Reading a nanobody interface on an MmcQ/YjbR family protein

How does a small binding domain hold a surface that is greasy in one place and charged in the next? The target is an MmcQ/YjbR family DNA-binding protein from Actinomycetota, and the modelled site combines exposed tryptophans and histidines with a loop rich in arginine, with acidic residues scattered among them. Aromatic surface favors close packing, arginine can pair with acids or lie flat against nonpolar groups, and exposed backbone asks for hydrogen bonds. The binder is a nanobody, which reaches the site mainly through three loops: CDR1, CDR2 and CDR3.

Each judgement about binding below comes from a predicted interface score, and the structures are modelled too; nothing here was measured. Residues are numbered sequentially along each chain.

Target sequence: MNEELLAELRRLPDVEVERSQWTGEPAIWIDGREIVHAHGDWVEIRLTGKLINRLDDERALRRARASDWVMVDKAEHAFVLELTRQALEANRRTD

Starting nanobody sequence: QVQLQESGGGLVQAGSSLRLACAATGSIPLINLMGWYRQAPGKQRGMVAIITSDGQTKYADSVKGRFTISRDNAKNTVYLQMNSLKPEDTATYYCHAEVNIDPDNPFAYEDYWGQGTQVTVSS

Folding the sequences together gives this model.
Amino acid sequence: MNEELLAELRRLPDVEVERSQWTGEPAIWIDGREIVHAHGDWVEIRLTGKLINRLDDERALRRARASDWVMVDKAEHAFVLELTRQALEANRRTD
Amino acid sequence: QVQLQESGGGLVQAGSSLRLACAATGSIPLINLMGWYRQAPGKQRGMVAIITSDGQTKYADSVKGRFTISRDNAKNTVYLQMNSLKPEDTATYYCHAEVNIDPDNPFAYEDYWGQGTQVTVSS
Repeated sequence: MNEELLAELRRLPDVEVERSQWTGEPAIWIDGREIVHAHGDWVEIRLTGKLINRLDDERALRRARASDWVMVDKAEHAFVLELTRQALEANRRTD
Repeated sequence: QVQLQESGGGLVQAGSSLRLACAATGSIPLINLMGWYRQAPGKQRGMVAIITSDGQTKYADSVKGRFTISRDNAKNTVYLQMNSLKPEDTATYYCHAEVNIDPDNPFAYEDYWGQGTQVTVSS
């Protein structure tokens, strides 16, 4: 994930930037859950099956072996930010 | 391990159609997605079309409405139907597969490429 996008993501509320448990590169975490990382030309974002099923946008492709994650072209900064806000809400722990 | 074999390239007139095919063999269940990339001399290889294992598609803006990617699961073959071809579509077309390589890491992938097939569109 490039430095510009990472800086934008880091400003989101309650996020932590730590190494990905899968890639070893910087990733976005909320409440102990990894929700965004980069792999190759993709930024991958953890949503839910329900959110993904309602998402009708060719910019988001589902991962075959991680079906609650979508792949987005890393150049789509605004779309990555939009989906990450949804990922935060979906993955934030509540009392 | 996955092997990719392209076919269907050629020399055609502008406005014509071609259909590329890419047959995959080997570790088929581990394929996450397949697609077509193209590279013209002096340019970087660029995405043309992608199809995921559950049938989602994505296209480069320059080919939307003219090219269609599809998959025949029985033959493990991905097709690129190219209609209304333009001289700008002239390139070597490469089949691509993204393949999971680690059963314990759903994000561990390798890229596999075919040898390429030439498409030349004359005016």

The starting design is the first current lead. Each new design adds mutations to the current lead of that moment, and they are kept only if the prediction improves.

The first design carries I50P+N100T+F107L+Y109D. In the binder, Ile50 (CDR2) packs on target Trp42, and Asn100 (CDR3) packs on target Arg65. Phe107 (CDR3) sits among target Trp22, His37, Glu44, Arg63, Ala66 and Trp69, and its backbone hydrogen-bonds to His39. Tyr109 (CDR3) packs on His39 and Arg63. What do the four changes do together?

Result: The design is predicted to destabilize the complex, so the starting design stays the current lead. The pose shifts. Pro50 still packs on Trp42, and Thr100 moves to Arg63 and Ala64, but Leu107 keeps only Trp22 and adds Thr23. Asp109 forms a salt bridge with Arg63 while sitting close to the like charge of Glu44. A likely factor is that leucine is smaller than phenylalanine and not aromatic, though the four mutations cannot be separated.

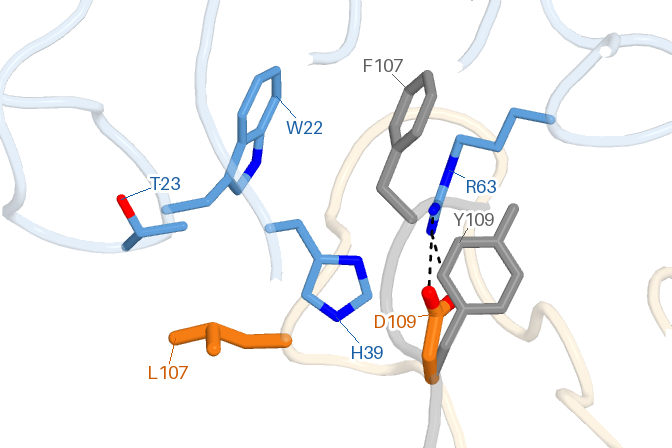
F107L and Y109D near target residues Trp22, Thr23, His39 and Arg63, with the old side chains gray, the new ones orange and the target's residues blue. These views use one predicted model apiece and draw its polar contacts as dashes; some don't hold up in repeat predictions, and the text doesn't count them.

The next design is T57K+N105H. Binder Thr57 (CDR2) only grazes target Glu58. Binder Asn105 (CDR3) packs on target Trp22, and its side chain hydrogen-bonds to that residue's backbone. Does a positive charge near an acid, plus a ring near a tryptophan, help?

Result: The complex is predicted to be destabilized, and the lead is unchanged. Lys57 finds no steady contact, and His105 merely grazes Trp22, without the hydrogen bond. The backbone bond from Phe107 to His39 is lost as well, while Lys58 gains packing on Trp42. Losing asparagine's bond to the target backbone probably matters, but the pair was tested together.

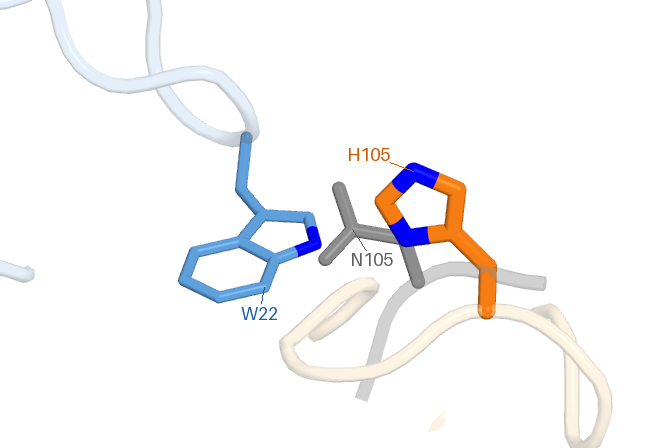
N105H beside target residue Trp22.

Now consider E98L+F107S. Binder Glu98 (CDR3) forms a salt bridge with target Arg63, and Phe107 fills the aromatic patch described above. Can the interface accept a nonpolar residue at one position and a small polar one at the other?

Result: This design is predicted to destabilize the complex strongly, and the lead stays. The model does not place the binder reliably, so there are no new contacts to read. Serine is probably too small and too polar to replace phenylalanine among the tryptophans; the effect of Leu98 remains unknown.

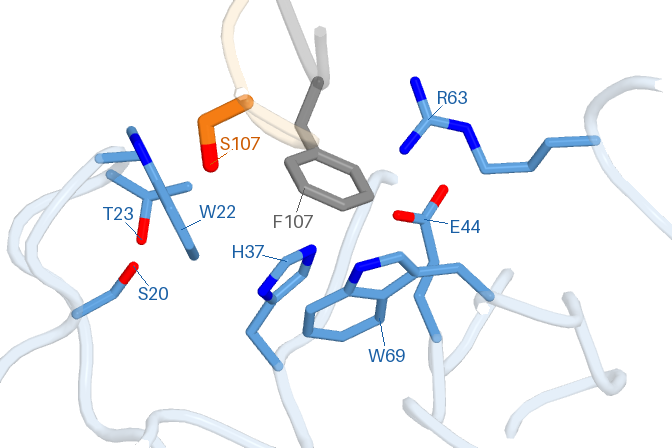
F107S near target residues Ser20, Trp22, Thr23, His37, Glu44, Arg63 and Trp69.

A further design tests L30F+E98M. Binder Leu30 (CDR1) just grazes target Arg65, and Glu98 still holds its salt bridge with Arg63. Is it worth trading that charge pair for a nonpolar side chain while enlarging the one in CDR1?

Result: The pair is predicted to stabilize the complex, so Phe30 and Met98 enter the current lead. Phe30 packs on Ala64 and Arg65, and Met98 packs on His39 and Met71. Nearby, Tyr109 now packs on Glu44 rather than Arg63, and Asp111 hydrogen-bonds to His39, while Phe107 loses its backbone bond to His39 and Lys58 its packing on Leu61. Both new side chains probably gain from nonpolar contact, but their shares are not known.

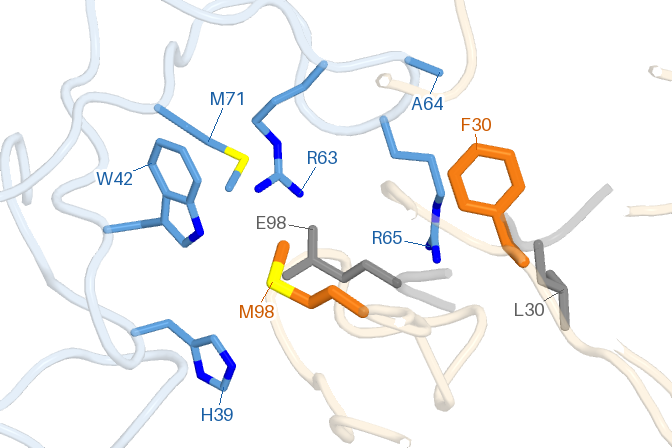
E98M and L30F near target residues His39, Trp42, Arg63, Ala64, Arg65 and Met71.

What follows from L33N+D111L, which puts a polar residue where a nonpolar one was, and the reverse? Binder Leu33 (CDR1) packs on target Met71, and binder Asp111 (CDR3) hydrogen-bonds to target His39.

Result: A strong destabilization of the complex is predicted, and neither mutation is kept. Asn33 only grazes Leu61 and Met71, and Leu111 grazes Gly40. Asn105 also stops packing on Trp22, and the backbone bond from Pro103 to Arg65 disappears, despite some new contacts from Gln56, Lys58 and Tyr109. Each replacement seems to have the wrong polarity for its neighbors.

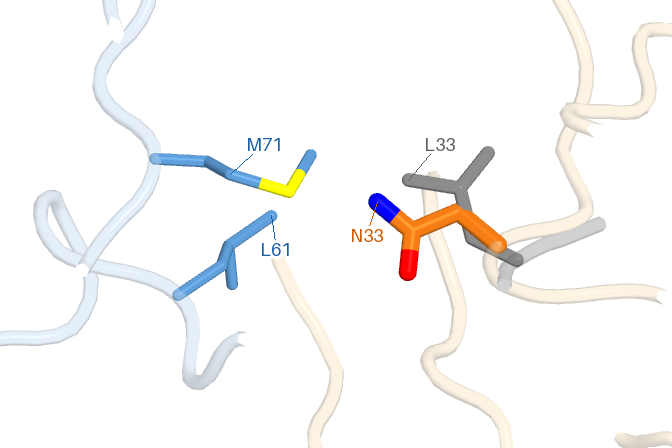
L33N near target residues Leu61 and Met71.

The next design combines Q56F+N105L. Binder Gln56 (CDR2) packs on target Leu61, and its side chain hydrogen-bonds to the backbone of Ala60 and Arg62. Asn105 makes its usual bond to the backbone of Trp22 and packs there. Could greasier side chains do better at both positions?

Result: The design is predicted to destabilize the complex strongly; the lead stands. No reliable pose emerges, so the contacts cannot explain how it fails. One plausible reason is that neither phenylalanine nor leucine has a side chain able to form the hydrogen bonds given up.

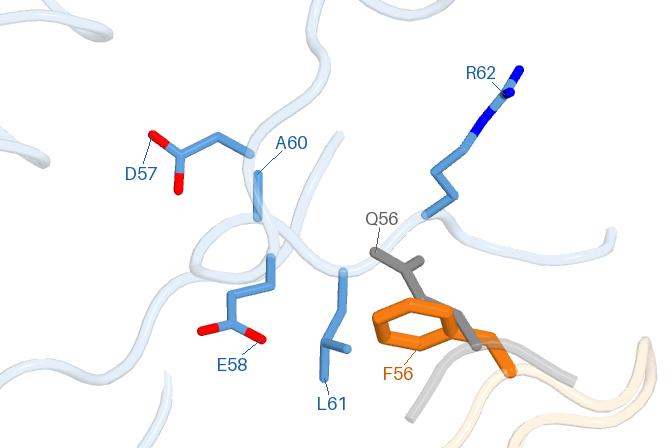
Q56F near target residues Asp57, Glu58, Ala60, Leu61 and Arg62.

Should more positive charge be added to CDR3? D102R+Y109K does so. Binder Asp102 hydrogen-bonds through its backbone to target Arg65. Binder Tyr109 packs on His39 and Glu44, and hydrogen-bonds to Glu44 and Arg63.

Result: It is predicted to destabilize the complex, and the lead is unchanged. Lys109 does form a salt bridge with Glu44 and still packs on His39, but it lies near the like charge of Arg63. Arg102 has no steady contact, Leu33 loses Met71, and Pro103 loses its backbone bond to Arg65. Added positive charge probably suits this arginine-rich side poorly.

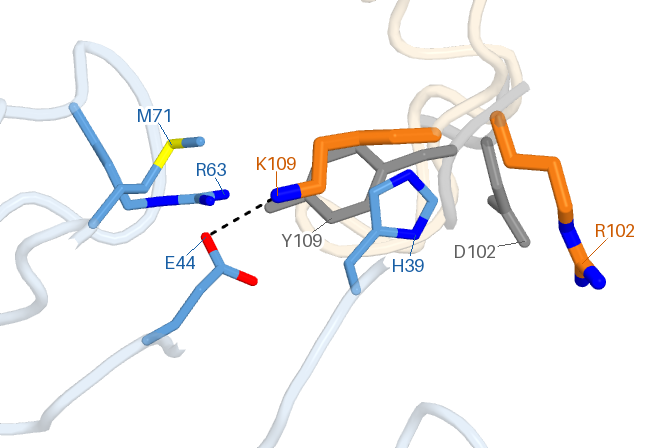
Y109K and D102R near target residues His39, Glu44, Arg63 and Met71.

The next design carries F30Q+D54L. Binder Phe30 packs on target Ala64 and Arg65, and binder Asp54 (CDR2) forms a salt bridge with target Arg62. What happens when the aromatic ring and the acid both go?

Result: The complex is predicted to be stabilized, so Gln30 and Leu54 join the current lead. Gln30 only grazes Ala64 and Arg65, but Leu54 packs on Arg62, Arg63 and Ala64, and Asp111 now packs on His39 too. Leucine can lie against the nonpolar stretches of arginine side chains, which may outweigh the lost charge pair. Since contact at position 30 weakens, Leu54 is the likelier source of the gain, though this is not isolated.

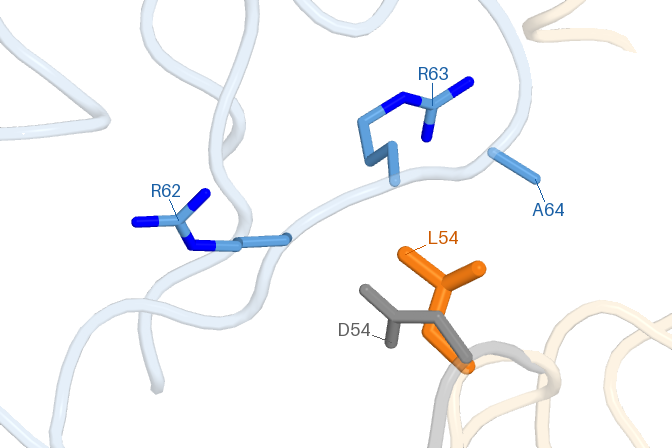
D54L near target residues Arg62, Arg63 and Ala64.

How much do nonpolar bulk and the aromatic ring matter in CDR3? M98N+Y109Q addresses both. Binder Met98 now packs on target His39, Trp42 and Met71; Tyr109 packs on His39 and Glu44 and hydrogen-bonds to Glu44 and Arg63.

Result: The prediction is that these mutations destabilize the complex, and the lead remains. Gln109 keeps the hydrogen bonds to Glu44 and Arg63 and adds a backbone bond to His39, but its packing is gone. Asn98 only grazes Trp42 and Met71, and Asp111 loses His39. Preserved polar contacts apparently do not make up for lost packing.

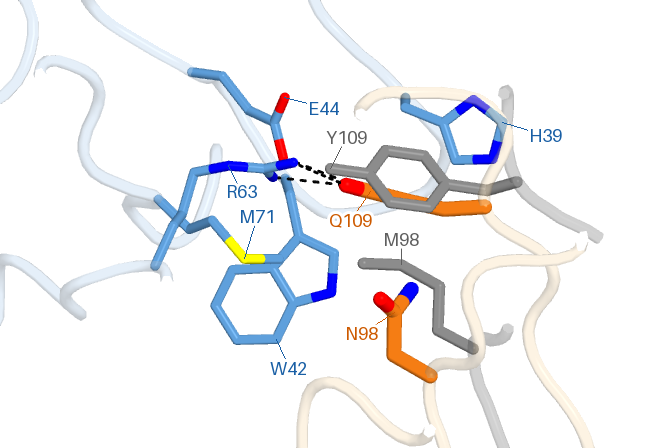
Y109Q and M98N near target residues His39, Trp42, Glu44, Arg63 and Met71.

Next comes L33I+D104N+N105S+F107M. Binder Leu33 now packs on target Trp42, and Asp104 (CDR3) grazes Arg65. Asn105 holds the backbone of Trp22, and Phe107 fills its aromatic patch. Are these fairly conservative replacements tolerated?

Result: They are predicted to destabilize the complex strongly, and none is kept. Met107 retains Trp22, His37, Glu44 and Trp69 but loses Arg63 and Ala66. Ser105 only grazes Trp22, Asn104 has no steady contact, and Ile33 moves from Trp42 to Met71. The binder also loses the salt bridge from Lys64 to Glu58 and the backbone bonds from Asp102 and Pro103 to Arg65. Serine's shorter side chain may not reach as asparagine does, but four mutations share the result.

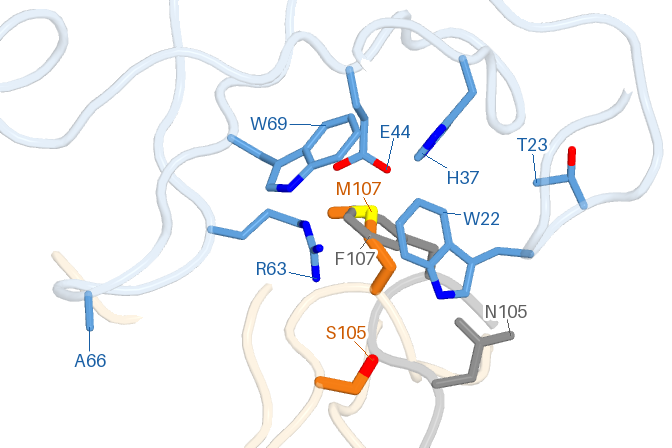
F107M and N105S near target residues Trp22, Thr23, His37, Glu44, Arg63, Ala66 and Trp69.

Another design makes L54S+N105Q. Binder Leu54 packs on target Arg62, Arg63 and Ala64, and Asn105 packs on Trp22 and bonds to its backbone. Glutamine keeps asparagine's amide group on a longer side chain. Is that close enough?

Result: A strong destabilizing effect on the complex is predicted, so the lead stays. Ser54 gains a hydrogen bond to the backbone of Arg62 but loses the packing. Gln105 only grazes Trp22, and Pro106 no longer packs on Arg65 and Ala66. At position 105, length seems to matter as well as polarity.

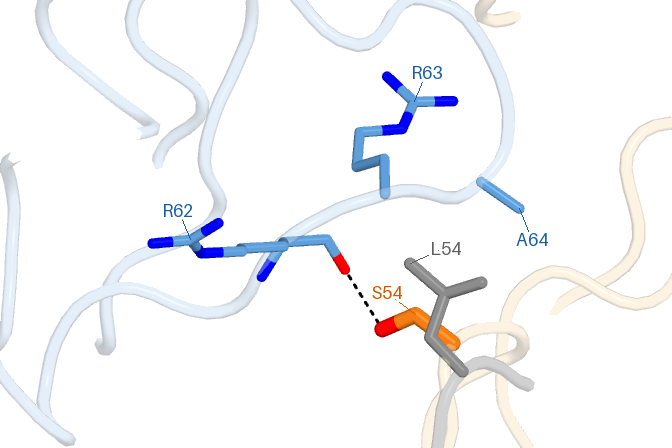
L54S near target residues Arg62, Arg63 and Ala64.

The next design carries P29L+Q30F+Q56E+P103E. Binder Pro29 (CDR1) has no steady target contact, and Gln30 grazes Ala64 and Arg65. Gln56 packs on Leu61 and bonds to the backbone of Ala60 and Arg62, while Pro103 (CDR3) uses its own backbone to bond to Arg65. How do a restored ring and two new acids fare?

Result: Together they are predicted to stabilize the complex, and all four enter the current lead. Glu56 forms a salt bridge with Arg62, keeps the bond to that residue's backbone and gives up the one to Ala60. Phe30 packs on Ala64 and Arg65 again, Glu103 keeps the backbone bond, and Leu29 grazes Arg65. Opposite charge at Arg62 is a likely contributor, not a proven one.

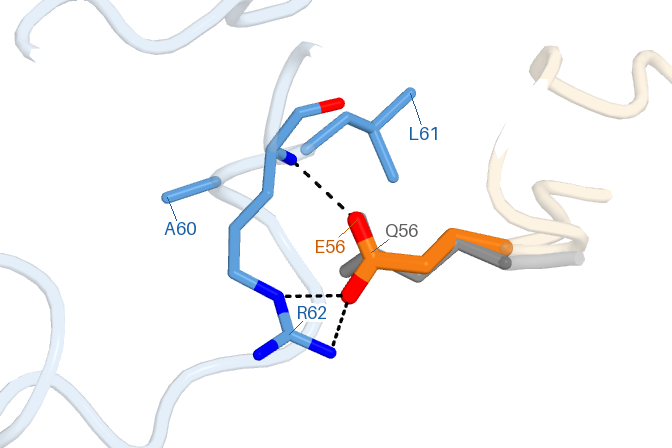
Q56E near target residues Ala60, Leu61 and Arg62.

What if the two CDR3 aromatics change as F107Y+Y109G? Binder Phe107 packs on target Trp22, His37, Glu44, Arg63, Ala66 and Trp69; Tyr109 contacts His39, Glu44 and Arg63.

Result: The design is predicted to destabilize the complex strongly, and the lead is unchanged. The pose is too uncertain to interpret. Glycine has no side chain to replace tyrosine's contacts, which may suffice to explain the loss; whether Tyr107 alone would be tolerated is left open.

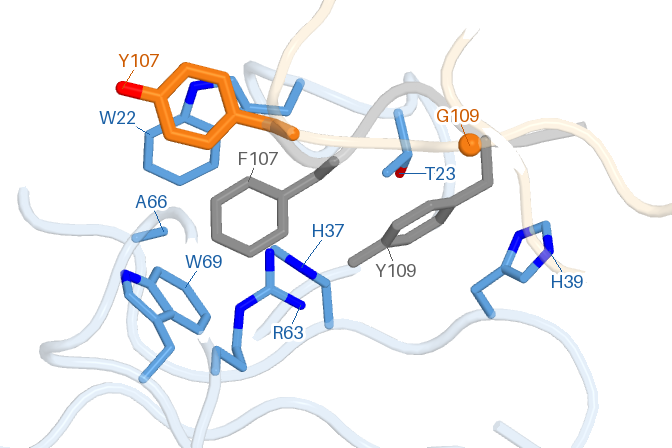
F107Y and Y109G near target residues Trp22, Thr23, His37, His39, Arg63, Ala66 and Trp69.

The next design is F30L+N32L+L54D+E56N. Binder Phe30 packs on target Ala64 and Arg65, and Asn32 (CDR1) grazes Arg63 and Met71. Leu54 packs on Arg62, Arg63 and Ala64, and Glu56 pairs with Arg62. Can an acid at 54 stand in for the one at 56?

Result: The complex is predicted to be strongly destabilized, and the lead holds. Asp54 and Asn56 only graze their former partners, with no salt bridge to Arg62. Leu30 has no steady contact, Leu32 grazes Arg63, and Lys58 loses its packing on Trp42 and Asp73. The likeliest reason is the combined loss of packing and charge pairing around the arginines.

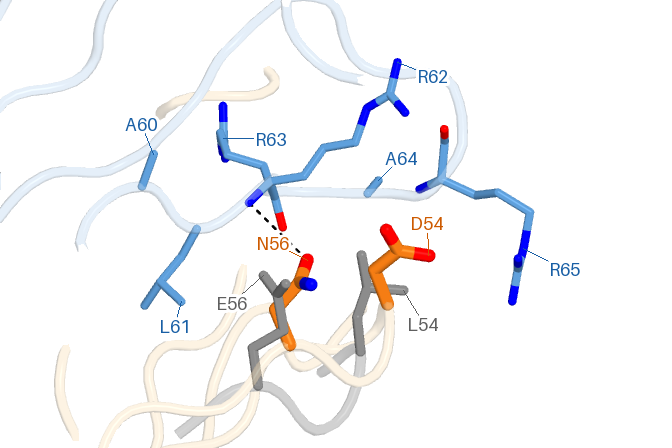
L54D and E56N near target residues Ala60, Leu61, Arg62, Arg63, Ala64 and Arg65.

M98V+Y109N shortens two CDR3 side chains. Binder Met98 packs on target His39, Trp42 and Met71, and Tyr109 packs on His39 and Glu44 and hydrogen-bonds to Glu44 and Arg63. Are smaller versions enough?

Result: Strong destabilization of the complex is predicted, and neither is kept. Val98 only grazes His39, and Asn109 packs on His39 alone. Asn100 exchanges packing on Arg65 for a hydrogen bond, and Lys58 loses its packing on Trp42 and Asp73. Both new side chains are probably too small to cover the same surface.

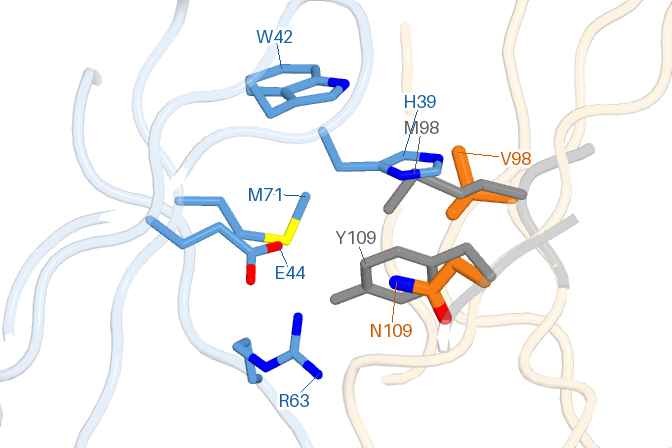
Y109N and M98V near target residues His39, Trp42, Glu44, Arg63 and Met71.

One more design has N32I+E56Y+P106E+F107I. Binder Asn32 grazes target Arg63 and Met71, and Glu56 pairs with Arg62. Pro106 (CDR3) packs on Arg65 and Ala66 and bonds to Arg63 through its backbone, while Phe107 fills the aromatic patch. What does this mixture do?

Result: It is predicted to destabilize the complex strongly, so the lead is retained. No dependable pose is available. Isoleucine lacks the aromatic ring of Phe107, a plausible part of the loss, but the four effects cannot be divided.

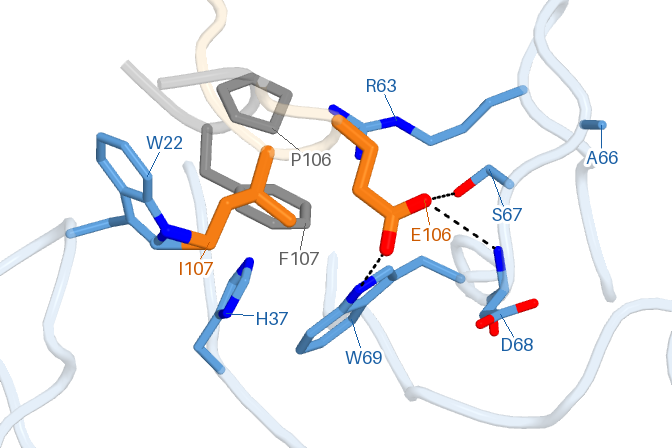
F107I and P106E near target residues Trp22, His37, Arg63, Ala66, Ser67, Asp68 and Trp69.

The overall best is therefore the design that gained P29L+Q30F+Q56E+P103E, on top of Met98 and Leu54. Compared with the starting design, it is predicted to stabilize the complex strongly.

Final nanobody sequence: QVQLQESGGGLVQAGSSLRLACAATGSILFINLMGWYRQAPGKQRGMVAIITSLGETKYADSVKGRFTISRDNAKNTVYLQMNSLKPEDTATYYCHAMVNIDEDNPFAYEDYWGQGTQVTVSS

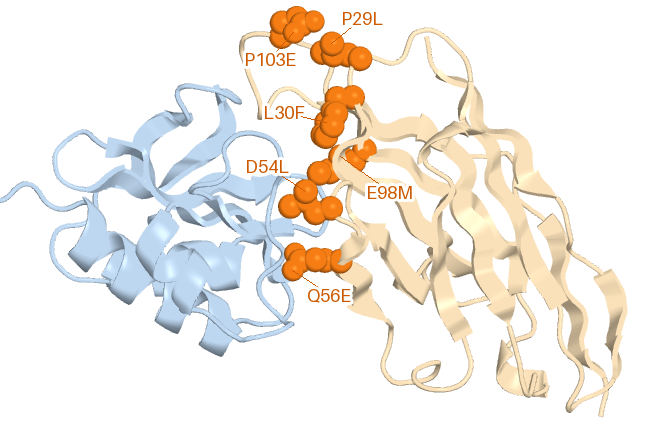
The whole final complex, with the target pale blue, the binder pale orange and the side chains that differ from the start shown as orange spheres.

What does this target want from a binder? The predictions favor phenylalanine at 107, against Trp22, His37 and Trp69; leucine, serine, methionine, tyrosine and isoleucine all appeared in losing designs. They favor asparagine at 105, where histidine, leucine, serine and glutamine did no better, and tyrosine at 109, which combines packing with hydrogen bonds to Glu44 and Arg63. Position 98 suits a long nonpolar side chain such as methionine, beside His39, Trp42 and Met71, and leucine at 33 fits the same greasy area.

Around the arginines, the predictions favor leucine at 54 for packing and glutamate at 56 for charge pairing with Arg62. Phenylalanine at 30 adds contact, yet one improved design did without it. Things to avoid are small or polar replacements in the packed spots, extra positive charge near Arg63 and Arg65, and loss of the side chain that holds the backbone of Trp22. Every mutation was tested in company, so these are well-supported guesses about positions, not isolated effects, and whether any of these designs really binds is unknown.